The target is a tetratricopeptide repeat protein from Staphylococcus aureus.

Target sequence: NIYNKLIRDDMTSGNYDNAQNIVKQTINKNYADDQTYYLSGMIMATINSKSEGMTEWERGLRMFPKSGLLNFELAIANRSLNDDEKALKYVRKALNTDPKNTDYINLEKELTKSNESKNK

Starting antibody Fv, with heavy (H:) and light (L:) chains each numbered sequentially and distinguished from target residues by these prefixes: VH: EVQLQQSGAELARPGASVKLSCKASGYTSTNAQRQWVKQRPGQGLEWIGAISPANGDTRYIQNFKGKATLTADKSSSTAYMQLSSLASEDSAVYYCARWEFTPRSLTKDYWGQGTSVTVSS VL: DIVMTQSPASLSMAIGEKVTIRCITSTDEALYVNWYQQKPGEPPKLLISEHNKRQPGVPSRFSSSGYGTDFVFTIENMLSEDVADYYCLQNYKLLFTFGGGTKLEIK

Folding the sequences together gives this model.
Amino acid sequence: NIYNKLIRDDMTSGNYDNAQNIVKQTINKNYADDQTYYLSGMIMATINSKSEGMTEWERGLRMFPKSGLLNFELAIANRSLNDDEKALKYVRKALNTDPKNTDYINLEKELTKSNESKNK
Amino acid sequence: EVQLQQSGAELARPGASVKLSCKASGYTSTNAQRQWVKQRPGQGLEWIGAISPANGDTRYIQNFKGKATLTADKSSSTAYMQLSSLASEDSAVYYCARWEFTPRSLTKDYWGQGTSVTVSS
Amino acid sequence: DIVMTQSPASLSMAIGEKVTIRCITSTDEALYVNWYQQKPGEPPKLLISEHNKRQPGVPSRFSSSGYGTDFVFTIENMLSEDVADYYCLQNYKLLFTFGGGTKLEIK
């Protein structure tokens, strides 16, 4: 996706404002994929807030519900808010898409261990 | 592959200035930011700041404002850092670096070999 | 400015042991922490980016985790080739801060 390359080039250059403009253009033209929403959420979390980044990743997930990438980012973000239950839900959705991904496997294991400790 | 070639070692007196360079080559965007990092002998890494060659925008951590000045020459793919009012604590190795995203969320990093600056009386 | 507190400052481990290094940031707005390895005379090398994304060639015994302000780097089954200095790196609104570093040695 050429638009994703342009967004990444702007992020590499530090031109986050222009990267956001390209994200908006890409979405408005209906060329966005799950990578586009991942990048958009990363930009927002970097220069705005983590909460705005999470909202953008959730918006992307409504369009691409099987995205392992978006589900995994939301798992990490929800864990950072101490919501291990939501985090576990998201990482399990990521595992449904890519069950051999070691990052997803490891996060699920860590979250399962944490939940057991908190529940009893 | 991206390569970052830094200028050679500098020996300077207290109060002087030095200007270090970092030339990028290989598969590179001429607009990629250059990061600068300081490491004193036996000490940890300190991020100094970054420059965007596309528009010359700079960012500095507070401790290096007034000490370091970043510039870039887009036509030669070279970034520069000038260190002013040199003192013994400025004796260090200075690295330039370039950091990138990839489509699958992997971040690539490229580092120069470092430039040694020695400030002696 | 953001403070990144890394511990321990030094660590002696036997071959096969688990290495644990922690970084604590002064802000809860950090997206991720990157982990770097540096061997003597060399520039730093990125090992793990973002939320546990290993760089090509990095063995699976290296991993990271963490949330909020607490981030952990782990080496399972330490090998002699793992002797190095290790650093975390945080991005907060396009300003970067390294942890103080951890010197890892063979016991």

All structures and binding outcomes here are computed predictions, and none has been measured.

The first trial substitutes E to Y at position L:29 and L to V at position L:31, and is inferior to the starting design by the score. L:E29 hydrogen-bonds to the backbone of target K50, whereas tyrosine only rests against that residue. The shorter valine gives up the leucine's faint contact with A45 and W57, and the pose shifts. The starting design remains the parent sequence.

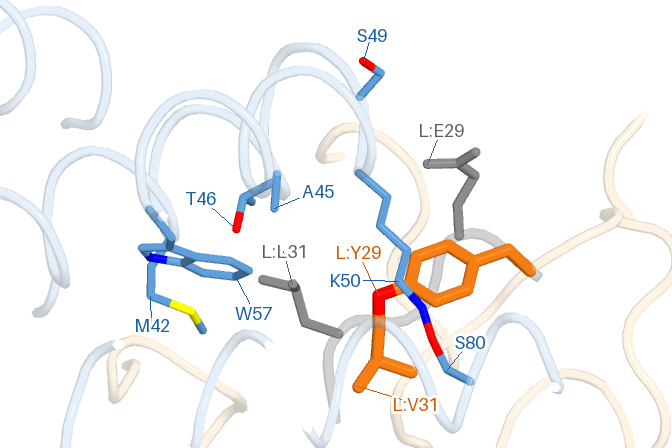
The substitutions at L:29 and L:31 near target A45, K50 and W57, with old side chains gray, new ones orange and target residues blue. Here and below, any dashes link polar atoms that lie close in one sampled model; a bond that most other predictions lack is treated as absent in the text.

Trial 2 combines Q to M at position H:33 with T to D at position H:102, for a large predicted gain. Local contacts hardly explain it: methionine keeps the backbone hydrogen bond to T12 and the contacts with S13 and G14, while aspartate, like threonine, only grazes R8. Farther away, L:Y92 settles against T46 and bonds to the N48 backbone, and L:K93 bonds to the I47 backbone. The pair may improve how the whole Fv sits, and both substitutions enter the parent sequence.

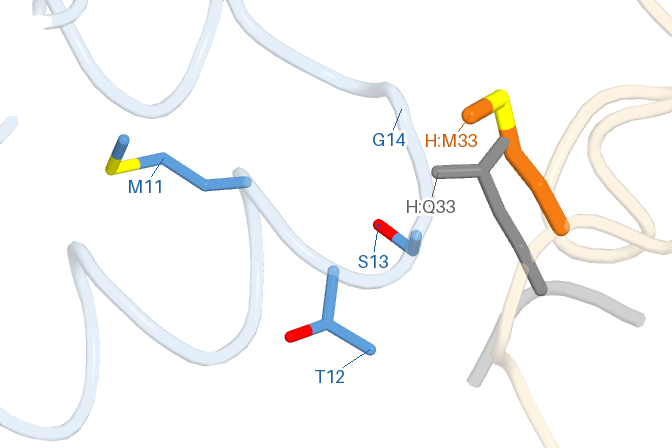
Q to M at position H:33, beside target T12, S13 and G14.

In trial 3, W to Y at position H:99 leaves the score essentially unchanged. Either aromatic ring only brushes T12, which suggests that the interface depends little on which is present. Tryptophan stays.

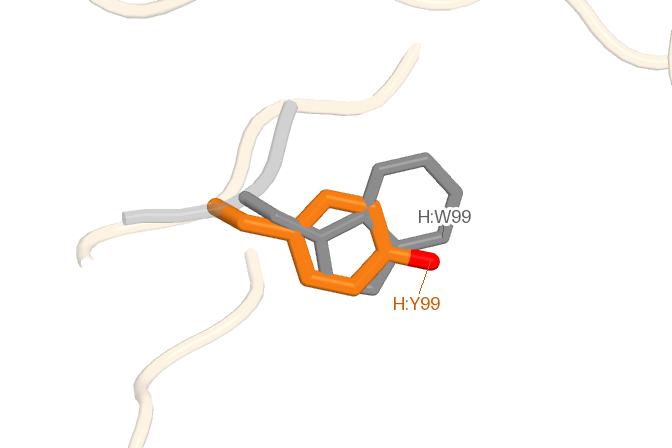
W to Y at position H:99, with no target residue close enough to be drawn.

Trial 4, R to G at position H:59 with L to H at position L:94, brings a large predicted loss. Glycine removes the arginine's hydrogen bond to the G14 backbone. L:L94 lies against Y16, T46 and I47, and the more polar histidine loses T46. L:Y92 also lets go of T46 and N48, and a new salt bridge from H:R104 to E73 does not make up the difference.

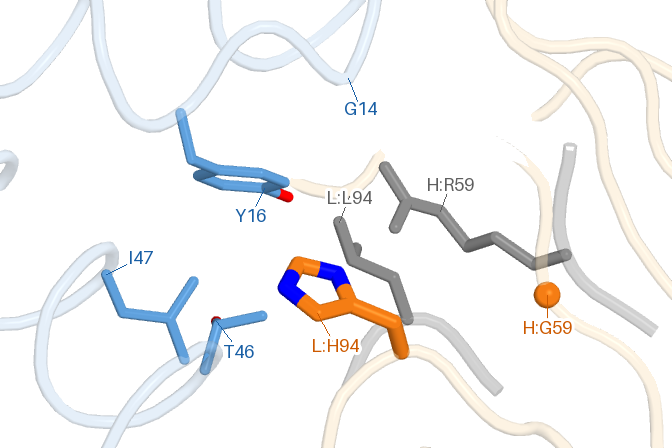
L to H at position L:94 and R to G at position H:59, with target G14, Y16, T46 and I47.

Trial 5 makes L to F at position L:31 and L to Y at position L:94, and is far inferior by the score. In the parent sequence, L:L31 now nestles against K50, W57 and A77, and phenylalanine adds M54 and S80. Tyrosine, however, loses T46, and the bonds from L:Y92 and L:K93 to the target backbone disappear. The bulkier rings may displace the neighboring loop, so that added contact in one place costs contact in another.

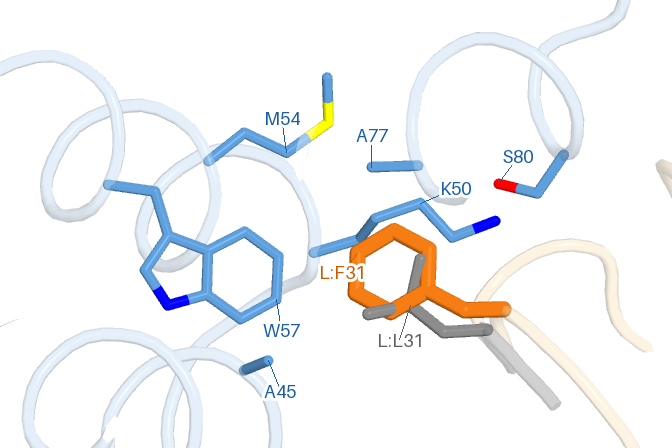
L to F at position L:31, among target K50, M54, W57, A77 and S80.

With L to D at position L:31 and L to I at position L:94, trial 6 gives a large predicted loss. The charged aspartate finds no lasting partner on the largely nonpolar patch that leucine covered. Isoleucine keeps Y16 and T46 but misses I47, and the L:Y92 and L:K93 hydrogen bonds vanish again. Shape may matter at L:94 as well as hydrophobicity, although the aspartate could account for the result.

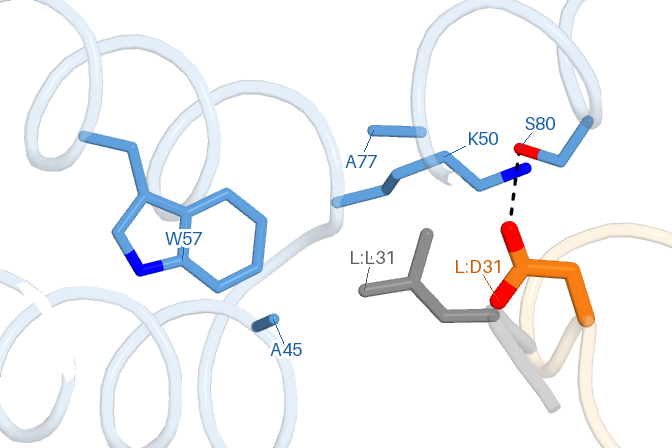
L to D at position L:31, near target K50, W57 and A77.

Trial 7 pairs S to G at position H:52 with L to A at position L:94, and the predicted loss is large. Glycine lacks the hydroxyl that bonds to the S13 backbone, and alanine is too short to do more than skim Y16 and T46. L:L31 also leaves its patch. The heavy chain gains polar contacts with T12, Y38 and E73, but these apparently cannot replace what is lost.

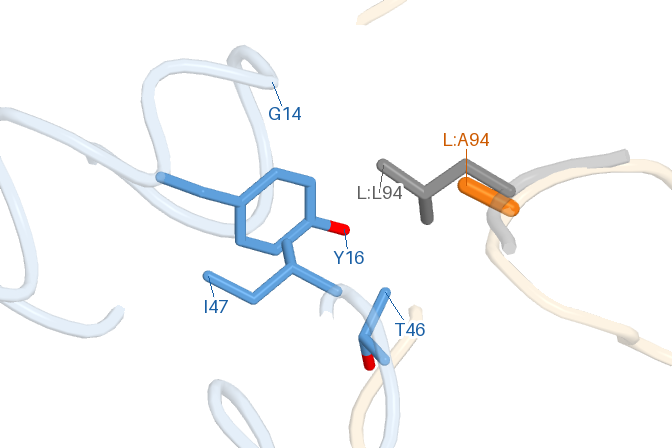
L to A at position L:94, facing target Y16, T46 and I47.

In trial 8, D to E at position L:28 and L to D at position L:31 make a design far inferior by the score. The backbone hydrogen bond between L:28 and K50 is lost. This time L:D31 forms a salt bridge with K50, but W57 and A77 lose their partner. An exposed ion pair competes with water and may be a poor exchange for buried nonpolar surface.

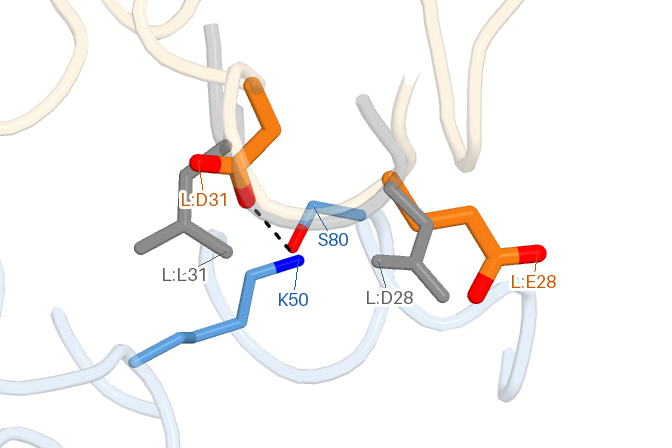
The substitutions at L:31 and L:28 near target K50 and S80, with the old binder laid onto the new pose.

Trial 9 substitutes E to Y at position L:29 and L to Y at position L:94, producing a large predicted loss. The model cannot place this variant reliably, so its contacts are unknown. It replaces both the glutamate that meets S49 and K50 and the leucine that meets Y16, T46 and I47, which may unsettle two anchors at once.

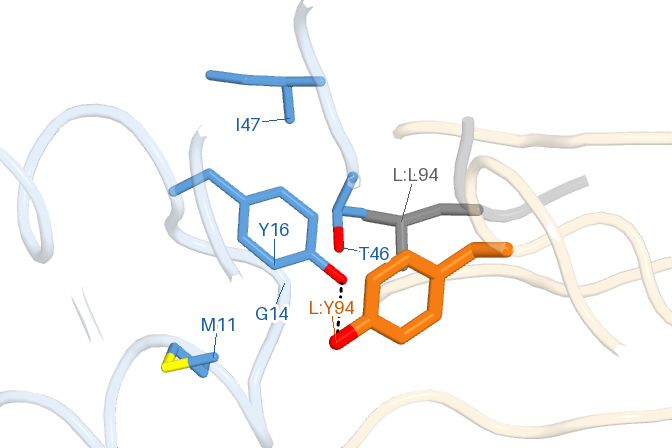
L to Y at position L:94, with target Y16, T46 and I47.

Trial 10, Y to I at position L:92 alone, is inferior by the score. Tyrosine lies against T46 and hydrogen-bonds to the N48 backbone, while isoleucine makes only glancing contact with A45 and T46. The position seems to need the reach of the ring and its polar tip. The parent sequence is still that of trial 2.

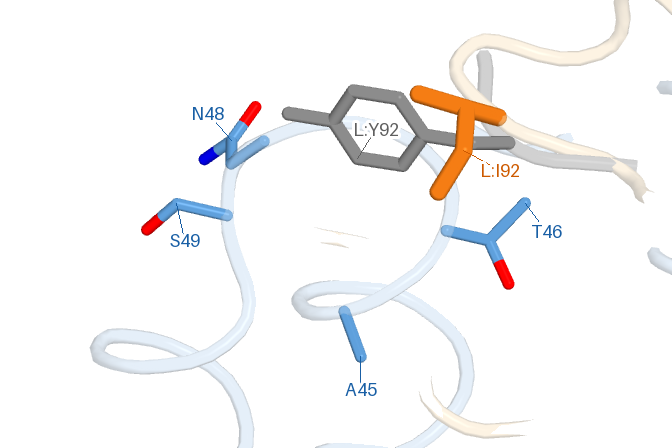
Y to I at position L:92, beside target A45, T46 and N48.

Trial 11 changes N to V at position L:52 and yields a predicted gain. Asparagine sits at the fringe of D103 and N106, whereas valine fits against F72 and I76. A compact nonpolar side chain plausibly suits this hydrophobic helix face, enough to outweigh losing the salt bridge from L:K53 to D103 and the contact of L:L31 with A77. Valine joins the parent sequence.

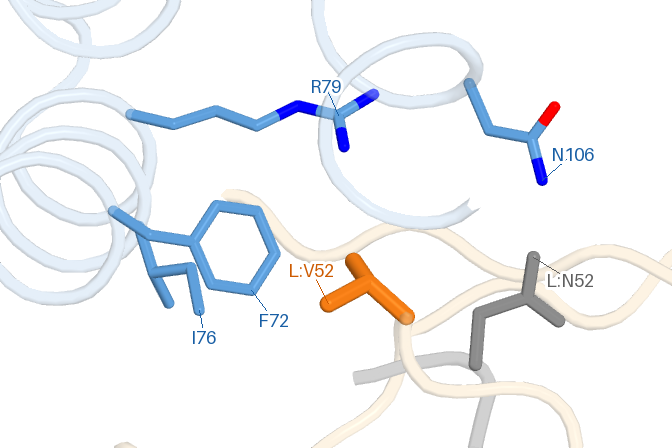
N to V at position L:52, with target F72, I76 and N106.

Trial 12 combines A to S at position L:30 with H to T at position L:51, and is superior by the score. Direct contacts do not explain this: serine grazes K50 as alanine did, and threonine drops the histidine's slight contact with I76. Nearby, L:K53 gains a hydrogen bond to Y38 and the L:R54 backbone gains one to D103, while L:Y67 leaves D84. The effect may come from repositioning that loop, and both substitutions are carried forward.

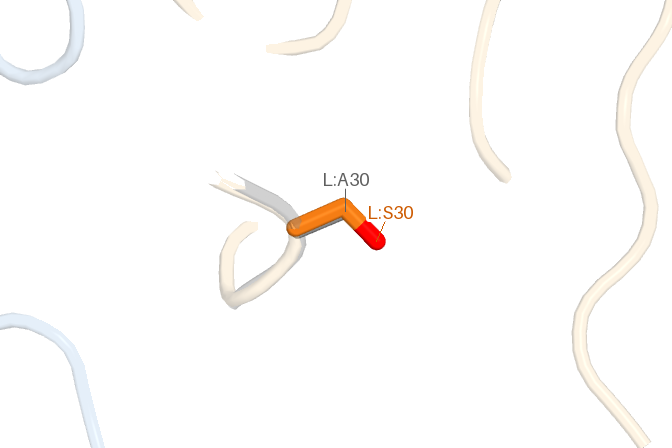
A to S at position L:30, with no target residue near enough to be shown.

Trial 13 introduces E to V at position L:29 and K to E at position L:93, with a large predicted loss. No dependable binding mode emerges, so the cause is uncertain. Valine cannot make the glutamate's hydrogen bond to the K50 backbone, and the charge reversal alters a residue that contacts I47 and bonds to the backbones of T46 and I47.

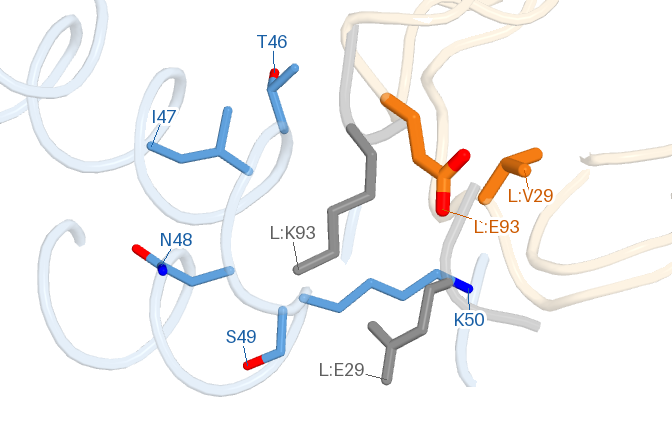
The substitutions at L:93 and L:29 near target T46, I47, S49 and K50, with the variant laid onto the earlier design's pose.

Trial 14 makes V to F at position L:52 and N to S at position L:91, and proves far inferior by the score. Phenylalanine keeps I76 but loses F72, while L:91 remains marginal to T46. Hydrogen bonds to Q35, Y38 and D103 disappear, and L:E50 comes close to the similarly charged E73. The ring may be too large for the valine's site, though the serine's share is unknown.

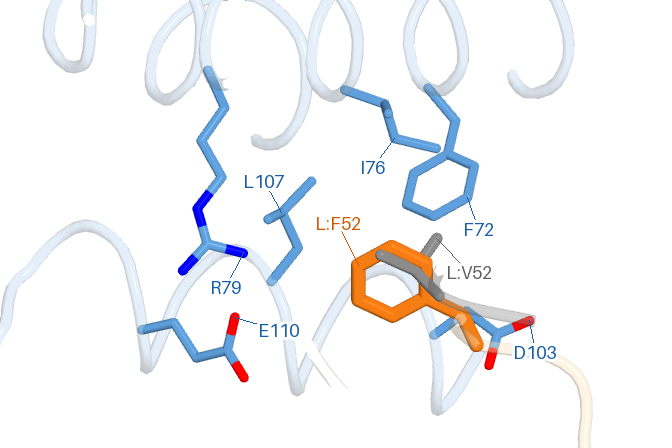
V to F at position L:52, near target F72, I76 and D103.

A predicted loss follows E to L at position H:100 and Y to F at position L:32 in trial 15. Leucine gives up the glutamate's contact with T12, and neighboring H:F101 loses its hydrogen bond there. Phenylalanine still meets M42 but has no hydroxyl to bond with E73, which again has L:E50 nearby. Both changes remove polar groups that may help hold the loops in place.

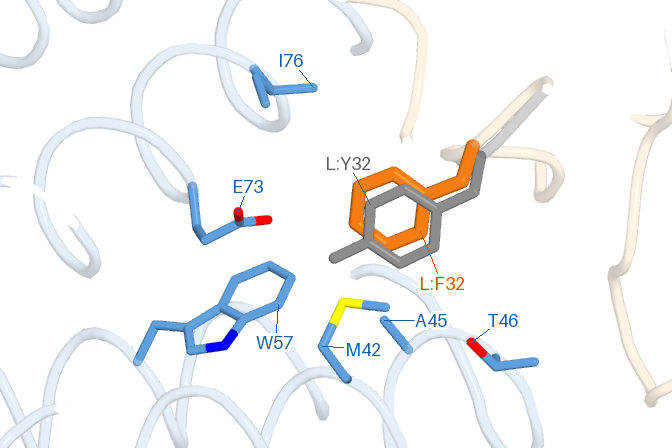
Y to F at position L:32, with target M42 and E73.

Trial 16, F to W at position H:101 with S to E at position L:30, is inferior by the score. Tryptophan preserves the contacts with R8, M11, M42 and T12, and glutamate only brushes K50 and L81, without a salt bridge. L:D28 and L:E29 lose their hydrogen bonds to K50, although the L:L31 backbone gains one. This rearrangement may explain the result, but neither substitution is tested alone.

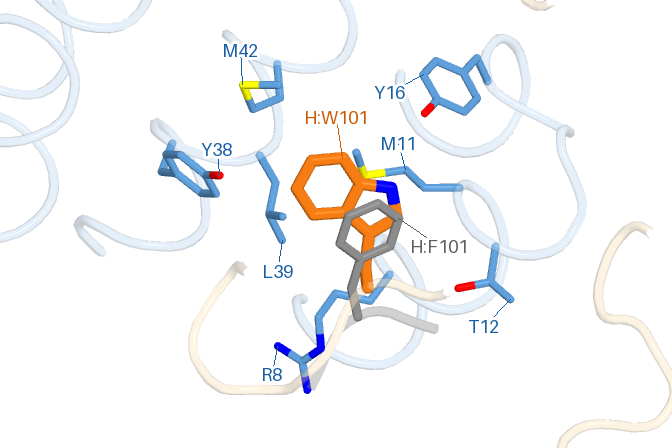
F to W at position H:101, among target R8, M11, T12 and M42.

The best design comes from trial 12, with a confidently modelled interface and a large predicted gain over the start. It carries H:M33, H:D102, L:S30, L:T51 and L:V52.

Final sequence: VH: EVQLQQSGAELARPGASVKLSCKASGYTSTNAMRQWVKQRPGQGLEWIGAISPANGDTRYIQNFKGKATLTADKSSSTAYMQLSSLASEDSAVYYCARWEFDPRSLTKDYWGQGTSVTVSS VL: DIVMTQSPASLSMAIGEKVTIRCITSTDESLYVNWYQQKPGEPPKLLISETVKRQPGVPSRFSSSGYGTDFVFTIENMLSEDVADYYCLQNYKLLFTFGGGTKLEIK

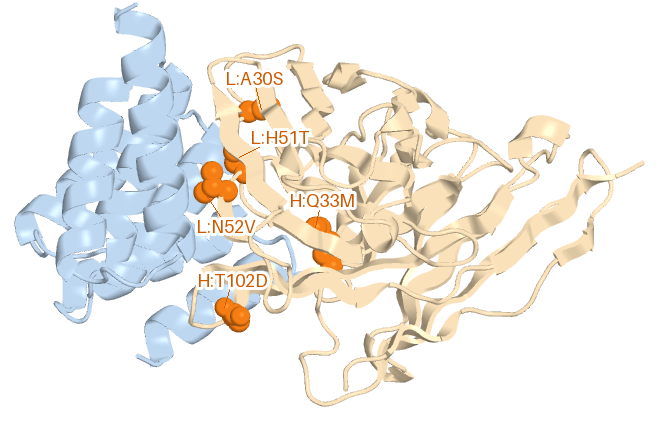
The final complex, with the target pale blue, the binder pale orange and side chains that differ from the start shown as orange spheres.

Against this target, the predictions favor well-fitted nonpolar side chains on the helix faces: valine at L:52 against F72 and I76, leucine at L:31 against K50, W57 and A77, leucine at L:94 against Y16, T46 and I47, and an aromatic ring at H:101 against R8, M11 and M42. Around these they favor hydrogen bonds, many to the target backbone. H:N31, H:M33 and H:S52 hold T12 and S13, L:D28 and L:E29 hold K50, L:Y92 and L:K93 hold the stretch from T46 to N48, and the L:Y32 hydroxyl meets E73.

The predictions argue against bulkier rings at L:31, L:52 and L:94, against shrinking either leucine or making it polar, and against removing the hydrogen-bonding groups at L:29, L:32 and L:92. The evidence is most direct for L:V52 and L:Y92, which are tested singly, while the other preferences are inferred from paired substitutions and modelled contacts.